User: The target is a bacterial DUF2442 domain-containing protein.

Target sequence: MKVYQYKSPTGLFLIKPQANGRWGLWFKDDLLGSYHSAMAAADDVYMQATGDYDWDSLDDVDIPTDISEWEVVAR

Starting nanobody, numbered sequentially along the chain: EVQLVESGGGLVQPGGSLTLSCAASGFTVSNAAVAWYRQAPGKKRELVAFIYSDGDLKYMDSVKGRFTISRDNAKNSVYLQMNSLRAEDTAVYYCAAKLPGPPRASWGQGTLVTVSS

In silico complex, binder last:
């Protein structure tokens, strides 16, 4: 079971499996959303549509384009 | 080179409808995450509607049921159908798209929607 990680300048993002095949987006230990796929969660981070004001208003940041550019960590 | 051009804004009465268009050049919108954002004076930019890369949709709660985002791959364009418009929908509307590589979303001048009697 994969967990995806992105160590951003403002905090740690995790995309982790949930029940029923869904995926949770975590930022600094807060659950920001639940997604049908890890790809959709990564899209929210890239497009800065996560609902976290600090992230969604951040300028001049290099963001992984899609889930394949995230780090895969344990399980 | 890579551009997104918004059009279709204008002045409309409350309860009216508008269709916004976003024409892409320099890349294809198929399989790309695309979104419409808006910003009213003195307010922060907010997400209005979103098509994920896998085709799933997201709308902000206040527009759900009134706005519809769509994509026309043949015309390489994204649309926002806005119905039952309200004064609080008044804003400059921008489109954005996820592009390959580092942040390549392009923000044009937007298109102004004014909802007023």
């Amino acid at each position: 079971m994969k967990v995806y990680q992105y160590k951003s300048p403002t905090g740690l993002f995790l995309i982790k499996p949930q029940a029923n095949g869904r995926w949770g987006l975590w930022f600094k230990d807060d659950l920001l959303g639940s997604y049908h796929s890890a790809m959709a969660a990564a899209d929210d981070v890239y497009m800065q549509a996560t609902g976290d004001y600090d992230w969604d208003s951040l300028d001049d940041v290099d963001i992984p384009t899609d889930i394949s550019e995230w780090e895969v960590v344990a399980r | 080179e890579v551009q997104l051009v918004e059009s279709g804004g204008g002045l409309v009465q409350p309860g009216g409808s508008l269709t916004l268009s976003c024409a892409a050049s320099g890349f294809t919108v198929s399989n790309a995450a695309v979104a419409w954002y808006r910003q009213a004076p003195g307010k922060k930019r907010e997400l209005v509607a979103f098509i994920y890369s896998d085709g799933d949709l997201k709308y902000m709660d206040s527009v759900k049921g009134r706005f519809t985002i769509s994509r026309d791959n043949a015309k390489n364009s994204v649309y926002l159908q806005m119905n039952s418009l309200r004064a609080e929908d008044t804003a400059v509307y921008y489109c954005a798209a996820k592009l390959p590589g580092p942040p390549r979303a392009s923000w044009g001048q937007g298109t102004l929607v004014t909802v007023s009697s």

Reply: All structures and binding effects discussed here are computed predictions, and none has been measured.

User: Is mutating the binder's Ser53 to Lys likely to harm binding?

Reply: Yes, it is predicted to be harmful. In the starting design, our baseline, this CDR2 serine rests against target Met39 and hydrogen-bonds to target Asp43 through both backbone and side chain. Lysine could complement that acid's charge but is probably too long for the space. The variant has no reliable modelled pose.

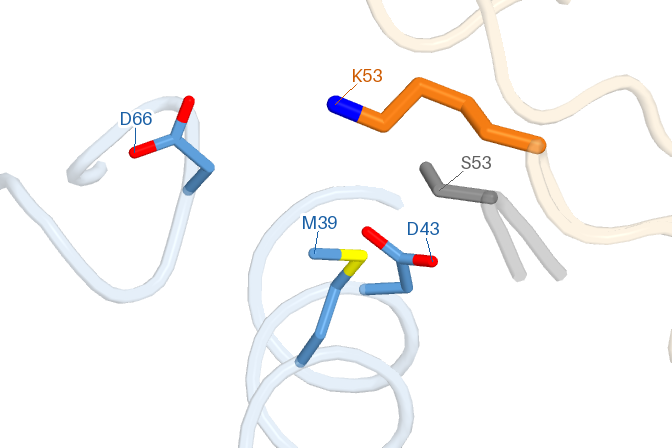
Ser53 to Lys overlaid on the baseline pose, with the old side chain gray, the new one orange and target Met39, Asp43 and Asp66 blue. Dashes in these pictures mark polar contacts in a single prediction; the text follows the consensus of the predictions, so the two can differ.

User: Do Phe50 to Tyr and Arg104 to Leu together weaken or strengthen binding?

Reply: They weaken it, by prediction. Phe50 in CDR2 lies against target Asp43, Met47 and Ala49, while the backbone of Arg104 in CDR3 hydrogen-bonds to target Tyr46. Burying a new hydroxyl or losing a positive charge near an acidic surface could each be costly, but the new contacts are uncertain.

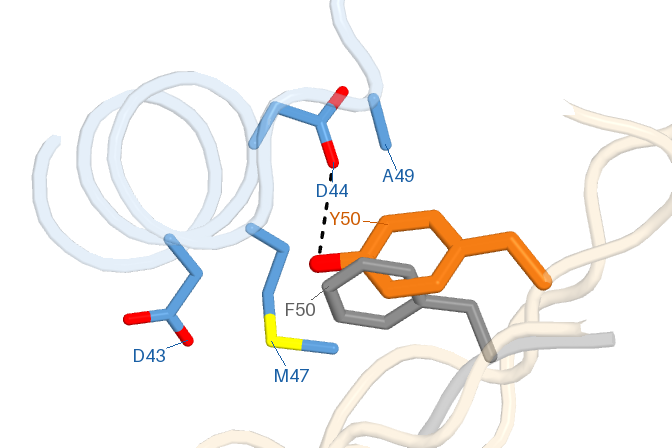
Phe50 to Tyr beside target Asp43, Asp44, Met47 and Ala49.

User: Does Ala97 to Met with Lys98 to Phe disrupt association with the target?

Reply: Yes, association is predicted to suffer. In CDR3, Ala97 only grazes target Met47, but Lys98 forms a salt bridge with target Asp43, contacts target Tyr46 and Thr65, and hydrogen-bonds to the latter's backbone. Phenylalanine cannot make those polar bonds, and either bulky replacement may crowd the site.

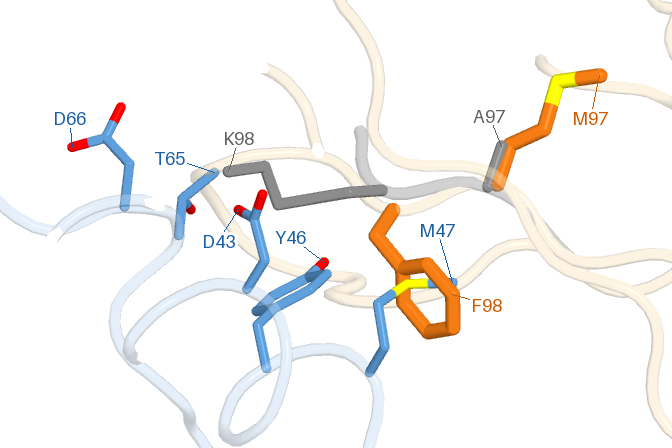
Ala97 to Met and Lys98 to Phe overlaid near target Asp43, Tyr46, Met47 and Thr65.

User: With Arg104 to Tyr, is binding tightened or loosened?

Reply: Loosened, going by the prediction. Binder Arg104 bonds to target Tyr46 through its backbone, which tyrosine could also do, so that contact doesn't explain the loss. Both this and the leucine variant remove a positive charge, which the acidic target may favor here.

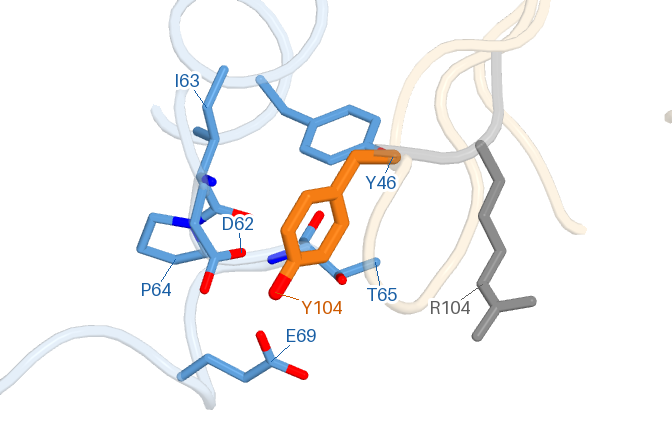
Arg104 to Tyr overlaid near target Tyr46, Asp62 and Glu69.

User: What's the verdict on Leu99 to Tyr plus Gly101 to Leu?

Reply: Unfavorable, with weaker predicted binding. Both original CDR3 residues merely brush target Tyr46 and Thr65, and the variant cannot be placed reliably, so contacts say little. Added bulk or the loss of glycine's flexibility may distort the loop.

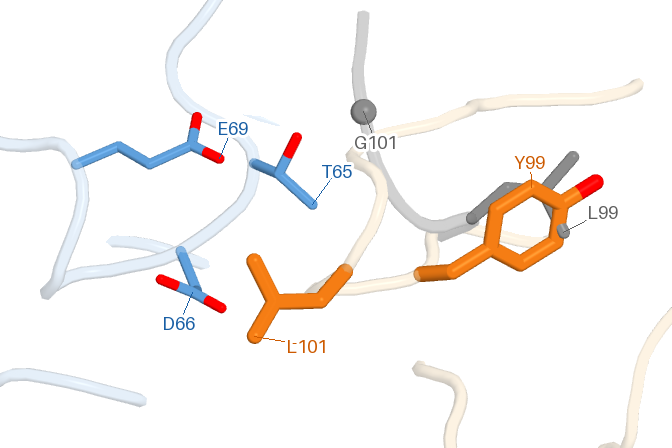
Leu99 to Tyr and Gly101 to Leu overlaid near target Thr65, Asp66 and Glu69.

User: Is Asp56 to Ser with Lys98 to Gly likely to hurt?

Reply: Yes, binding is expected to weaken. Asp56 in CDR2 scarcely reaches target His36, while glycine at binder position 98 gives up the salt bridge to target Asp43 and the side-chain packing against target Tyr46. It may also leave CDR3 too flexible, though the mutations' effects cannot be separated.

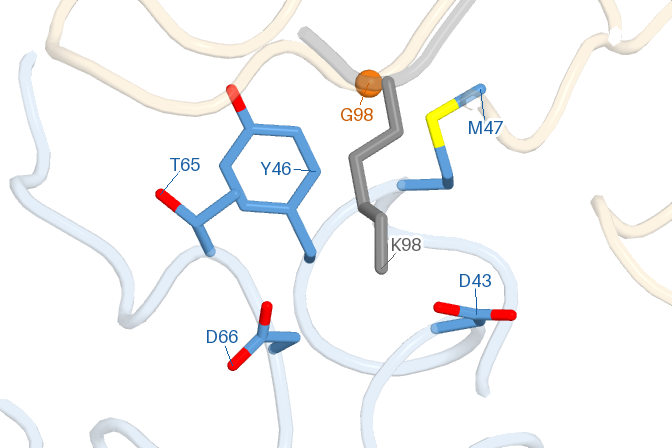
Lys98 to Gly overlaid near target Asp43, Tyr46 and Thr65.

User: Does Ser53 to Met weaken or strengthen binding?

Reply: It weakens predicted binding, so the starting design remains the baseline. Methionine lacks the hydroxyl that bonds to target Asp43, and any hydrophobic contact with target Met39 apparently fails to compensate. Together with the lysine result, this suggests a site for something small and polar.

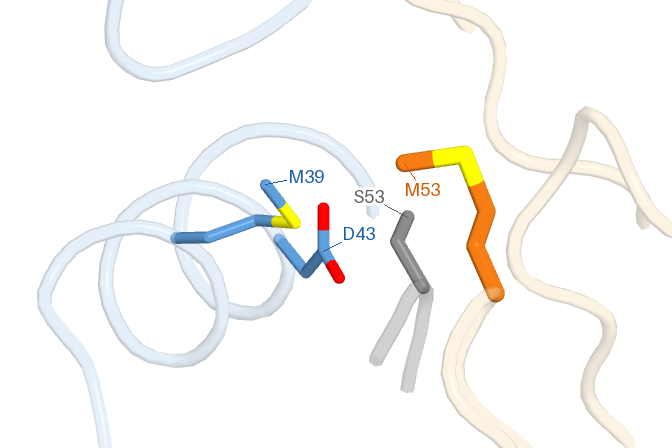
Ser53 to Met overlaid near target Met39 and Asp43.

User: Does Lys98 to Ala with Leu99 to Val disrupt association?

Reply: No, predicted association is greatly improved, and both mutations enter the baseline. Binder Ala98 still sits against target Tyr46, though the lysine's salt bridge to target Asp43 and contacts with target Thr65 are gone. Binder Val99 makes a backbone hydrogen bond to target Tyr46, which the leucine hardly touched. Smaller side chains may let CDR3 settle around that ring, with alanine keeping a firmness that glycine lacks. Neither mutation can be credited alone, but the salt bridge appears dispensable.

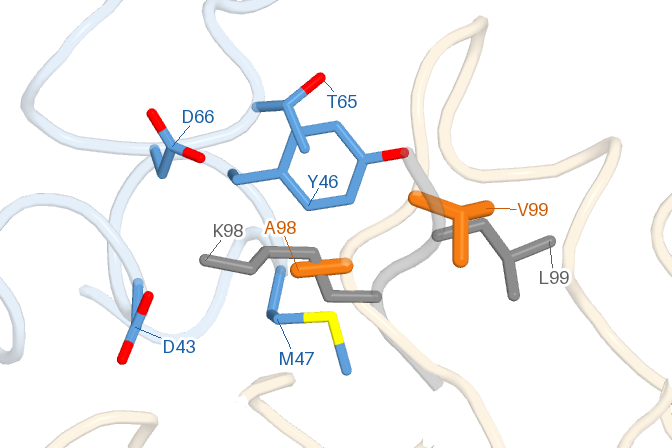
Lys98 to Ala and Leu99 to Val beside target Asp43, Tyr46 and Thr65.

User: On that baseline, do Lys58 to Trp and Pro103 to Ile tighten or loosen binding?

Reply: They loosen it sharply in the prediction. Lys58 in CDR2 forms a salt bridge with target Asp44 and a hydrogen bond to the backbone of target Ala49, while Pro103 in CDR3 nestles against target Tyr46 and Ile63. Tryptophan removes the charge and isoleucine removes proline's backbone restraint, so either could be responsible.

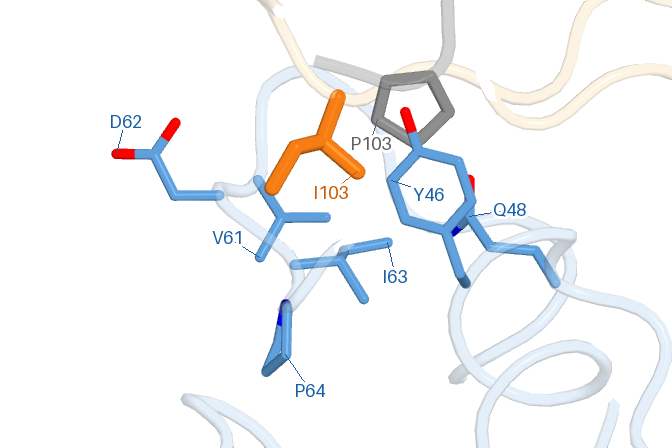
Pro103 to Ile beside target Tyr46, Asp62 and Ile63.

User: What's the verdict on Tyr52 to Lys plus Ser53 to Lys?

Reply: Very unfavorable, with much weaker computed binding. Tyr52 in CDR2 lies across target Tyr35, Ala40, Asp43 and Asp44 and hydrogen-bonds to the last, while binder Ser53 bonds to target Asp43. No dependable pose emerges with the lysines. Positive charge seems a poor substitute for fitted shape, even on an acidic patch.

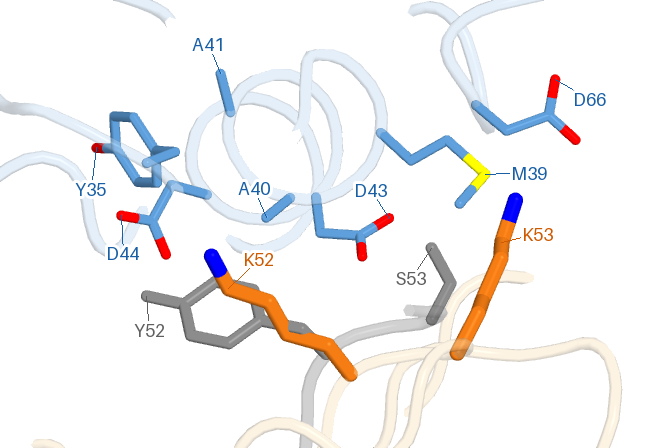
Tyr52 to Lys and Ser53 to Lys overlaid near target Tyr35, Ala40, Asp43 and Asp44.

User: Is Ser53 to Leu likely to be harmful?

Reply: Yes, severely so by prediction. The serine's hydrogen bonds to target Asp43 vanish, the binder adopts a different pose, and the leucine finds no consistent contact. Like lysine and methionine, it is probably too large for the serine's place.

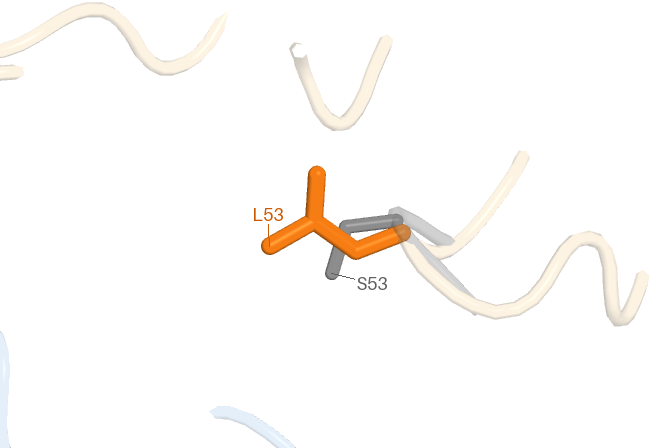
Ser53 to Leu with the baseline binder laid onto the new pose, and no target residue close enough to draw.

User: Does Asp54 to Ser weaken or strengthen binding?

Reply: It is predicted to weaken it greatly. Asp54 in CDR2 hydrogen-bonds to target Ser37. Serine can form hydrogen bonds too, but it is shorter and uncharged, so this contact may need the carboxylate's reach or strength as an acceptor.

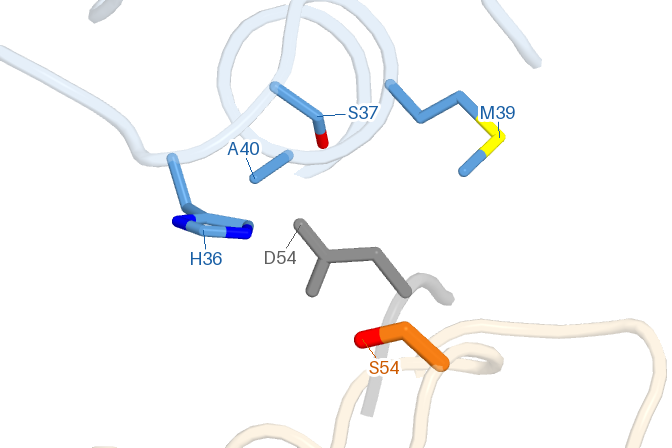
Asp54 to Ser overlaid near target His36, Ser37, Met39 and Ala40.

User: Do Val99 to Tyr and Pro100 to Tyr disrupt association?

Reply: Yes, modelled association is badly disrupted. In CDR3, the Val99 backbone bonds to target Tyr46, and Pro100 just skims target Thr65. The new contacts are unclear, but large rings and the loss of proline could reshape the loop. Both variants with tyrosine at 99 fare poorly, though each carries another mutation.

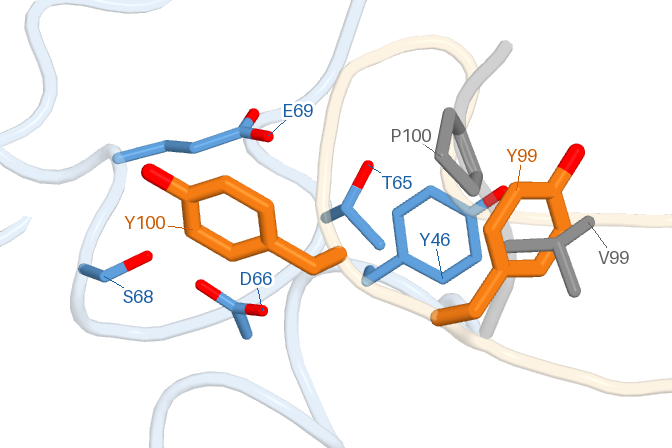
Val99 to Tyr and Pro100 to Tyr overlaid near target Tyr46, Thr65 and Asp66.

User: With Lys58 to Tyr, is binding tightened or loosened?

Reply: Loosened a great deal, the prediction says. Tyrosine cannot reproduce the salt bridge to target Asp44 and may also miss the backbone of target Ala49. As a lone mutation, it points to the importance of this lysine more directly than the paired tryptophan variant does.

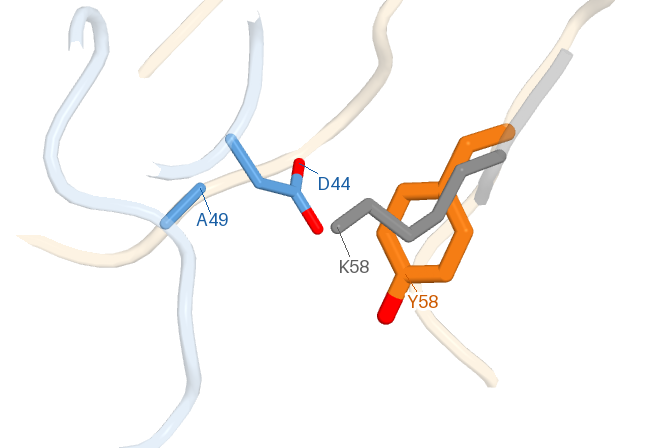
Lys58 to Tyr overlaid near target Asp44 and Ala49.

User: What's the verdict on Pro103 to Trp?

Reply: Strongly unfavorable for predicted binding. Tryptophan keeps contact with target Tyr46 but trades target Ile63 for Met47, and binder Phe50 gains contact with target Asp44. These shifts don't readily explain so large a loss, though the big ring may draw CDR3 away from the target loop around Ile63.

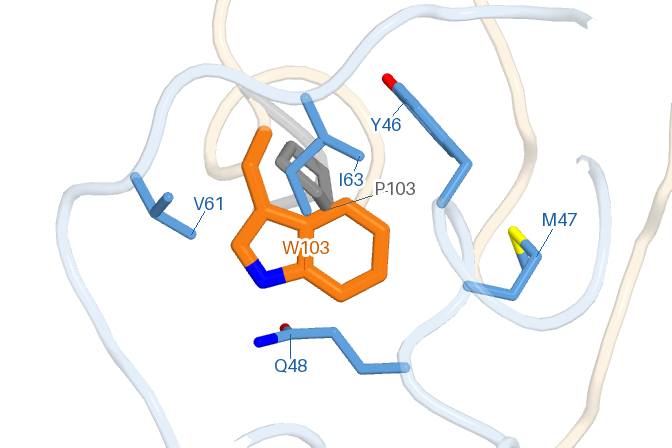
Pro103 to Trp beside target Tyr46, Met47 and Ile63.

User: Is Tyr52 to Ile likely to harm binding?

Reply: Yes, a large loss is expected. Isoleucine has neither the hydroxyl that bonds to target Asp44 nor the flat ring that covers target Ala40 and Asp43, and the variant finds no convincing pose. Hydrophobicity alone seems insufficient here.

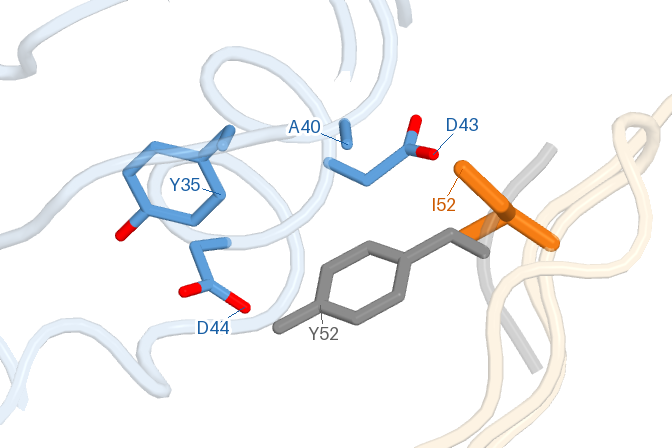
Tyr52 to Ile overlaid near target Tyr35, Ala40, Asp43 and Asp44.

User: Does Ala33 to Asn weaken or strengthen binding?

Reply: It weakens computed binding drastically. The methyl group of Ala33 in CDR1 fits against target Asp43, which binder Phe50, Tyr52 and Ser53 also contact. Asparagine probably overfills this snug spot, despite its ability to donate a hydrogen bond.

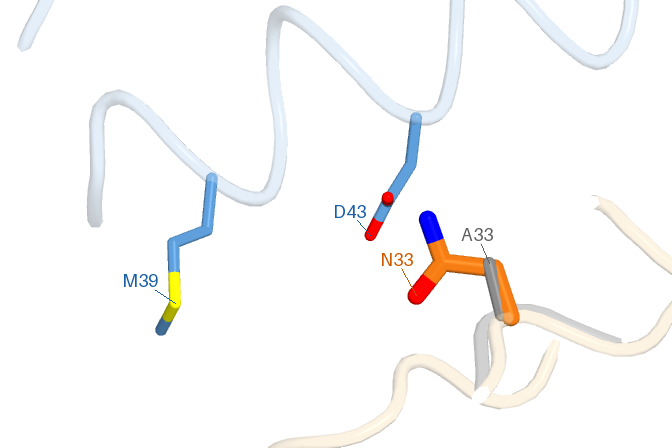
Ala33 to Asn overlaid near target Met39 and Asp43.

User: Does Pro102 to Tyr disrupt association?

Reply: No, association is predicted to be far stronger, and the mutation joins the baseline. Pro102 in CDR3 makes only glancing contact with target Tyr46, whereas the Tyr102 backbone hydrogen-bonds to target Tyr46 and Thr65. Binder Pro103 now leans on target Asp62 and bonds backbone to backbone with target Ile63. Binder Arg104 regains its backbone bond to target Tyr46, while Val99 loses its own. Replacing proline frees an amide hydrogen and relaxes the backbone, which may matter more than the tyrosine ring itself.

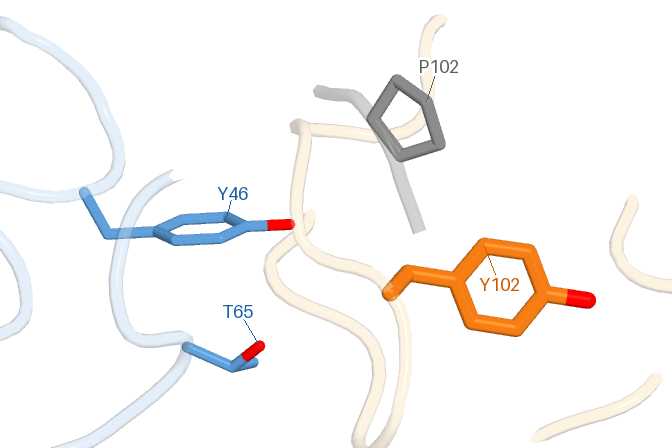
Pro102 to Tyr beside target Tyr46 and Thr65, with the previous binder laid onto the new pose.

User: With Pro103 to Arg, is binding tightened or loosened?

Reply: Seemingly neither: predicted binding is about the same, and the baseline keeps proline. Arginine preserves both the packing against target Asp62 and the backbone bond with target Ile63. Its flexible chain may be easier to accommodate than tryptophan's ring, although those variants have different baselines.

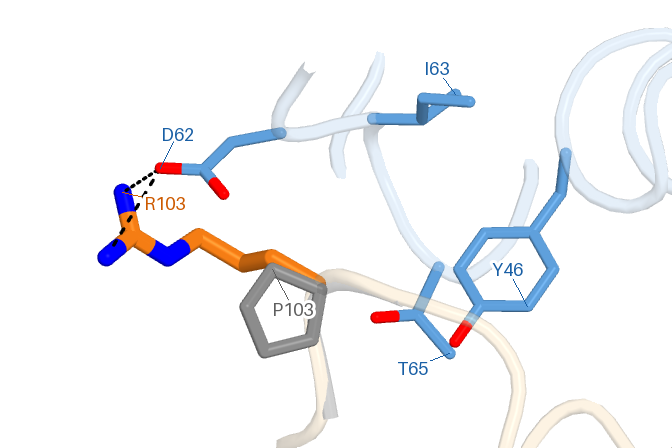
Pro103 to Arg beside target Tyr46, Asp62, Ile63 and Thr65.

User: Which design comes out best overall?

Reply: The one carrying Lys98 to Ala, Leu99 to Val and Pro102 to Tyr. It is predicted to bind far better than the start, with a confidently modelled interface.

Final sequence: EVQLVESGGGLVQPGGSLTLSCAASGFTVSNAAVAWYRQAPGKKRELVAFIYSDGDLKYMDSVKGRFTISRDNAKNSVYLQMNSLRAEDTAVYYCAAAVPGYPRASWGQGTLVTVSS

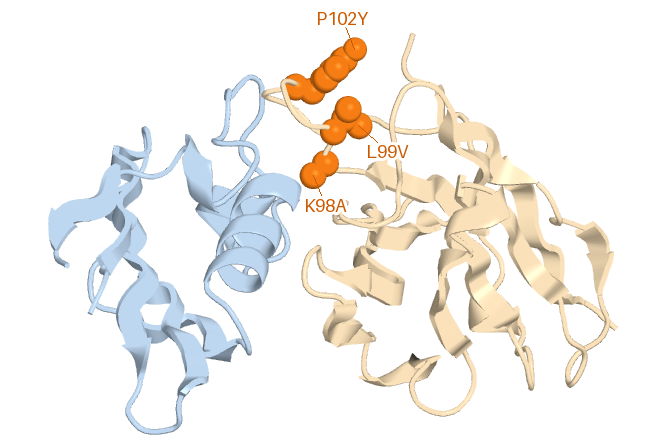
The whole final complex, with the target pale blue, the binder pale orange and side chains that differ from the start as orange spheres.

User: What does this target want from a binder?

Reply: The predictions favor a precise fit around the target helix bearing Asp43 and Asp44. On the binder, that means a tiny Ala33 and a small, hydrogen-bonding Ser53 facing the first acid, with aromatic Tyr52 and positive Lys58 bonding to the second. Binder Phe50 supplies nonpolar packing, Asp54 accepts a hydrogen bond from target Ser37, and framework Tyr37, never varied, bonds to the backbone of target Met47.

In CDR3, they favor compact Ala98 and Val99 as a pair, and tyrosine over proline at 102, with the loop's backbone bonding to target Tyr46, Ile63 and Thr65. Binder position 103 accepts proline or arginine. Arginine suits position 104, where in the final design it forms salt bridges with target Asp60 and Asp62.

They disfavor larger side chains at binder positions 33 and 53, aromatics at 58, tryptophan at 103, and the loss of Tyr52, Asp54 or Arg104. Acidic as this surface is, adding positive charge appears to be no substitute for close fit and well-placed hydrogen bonds.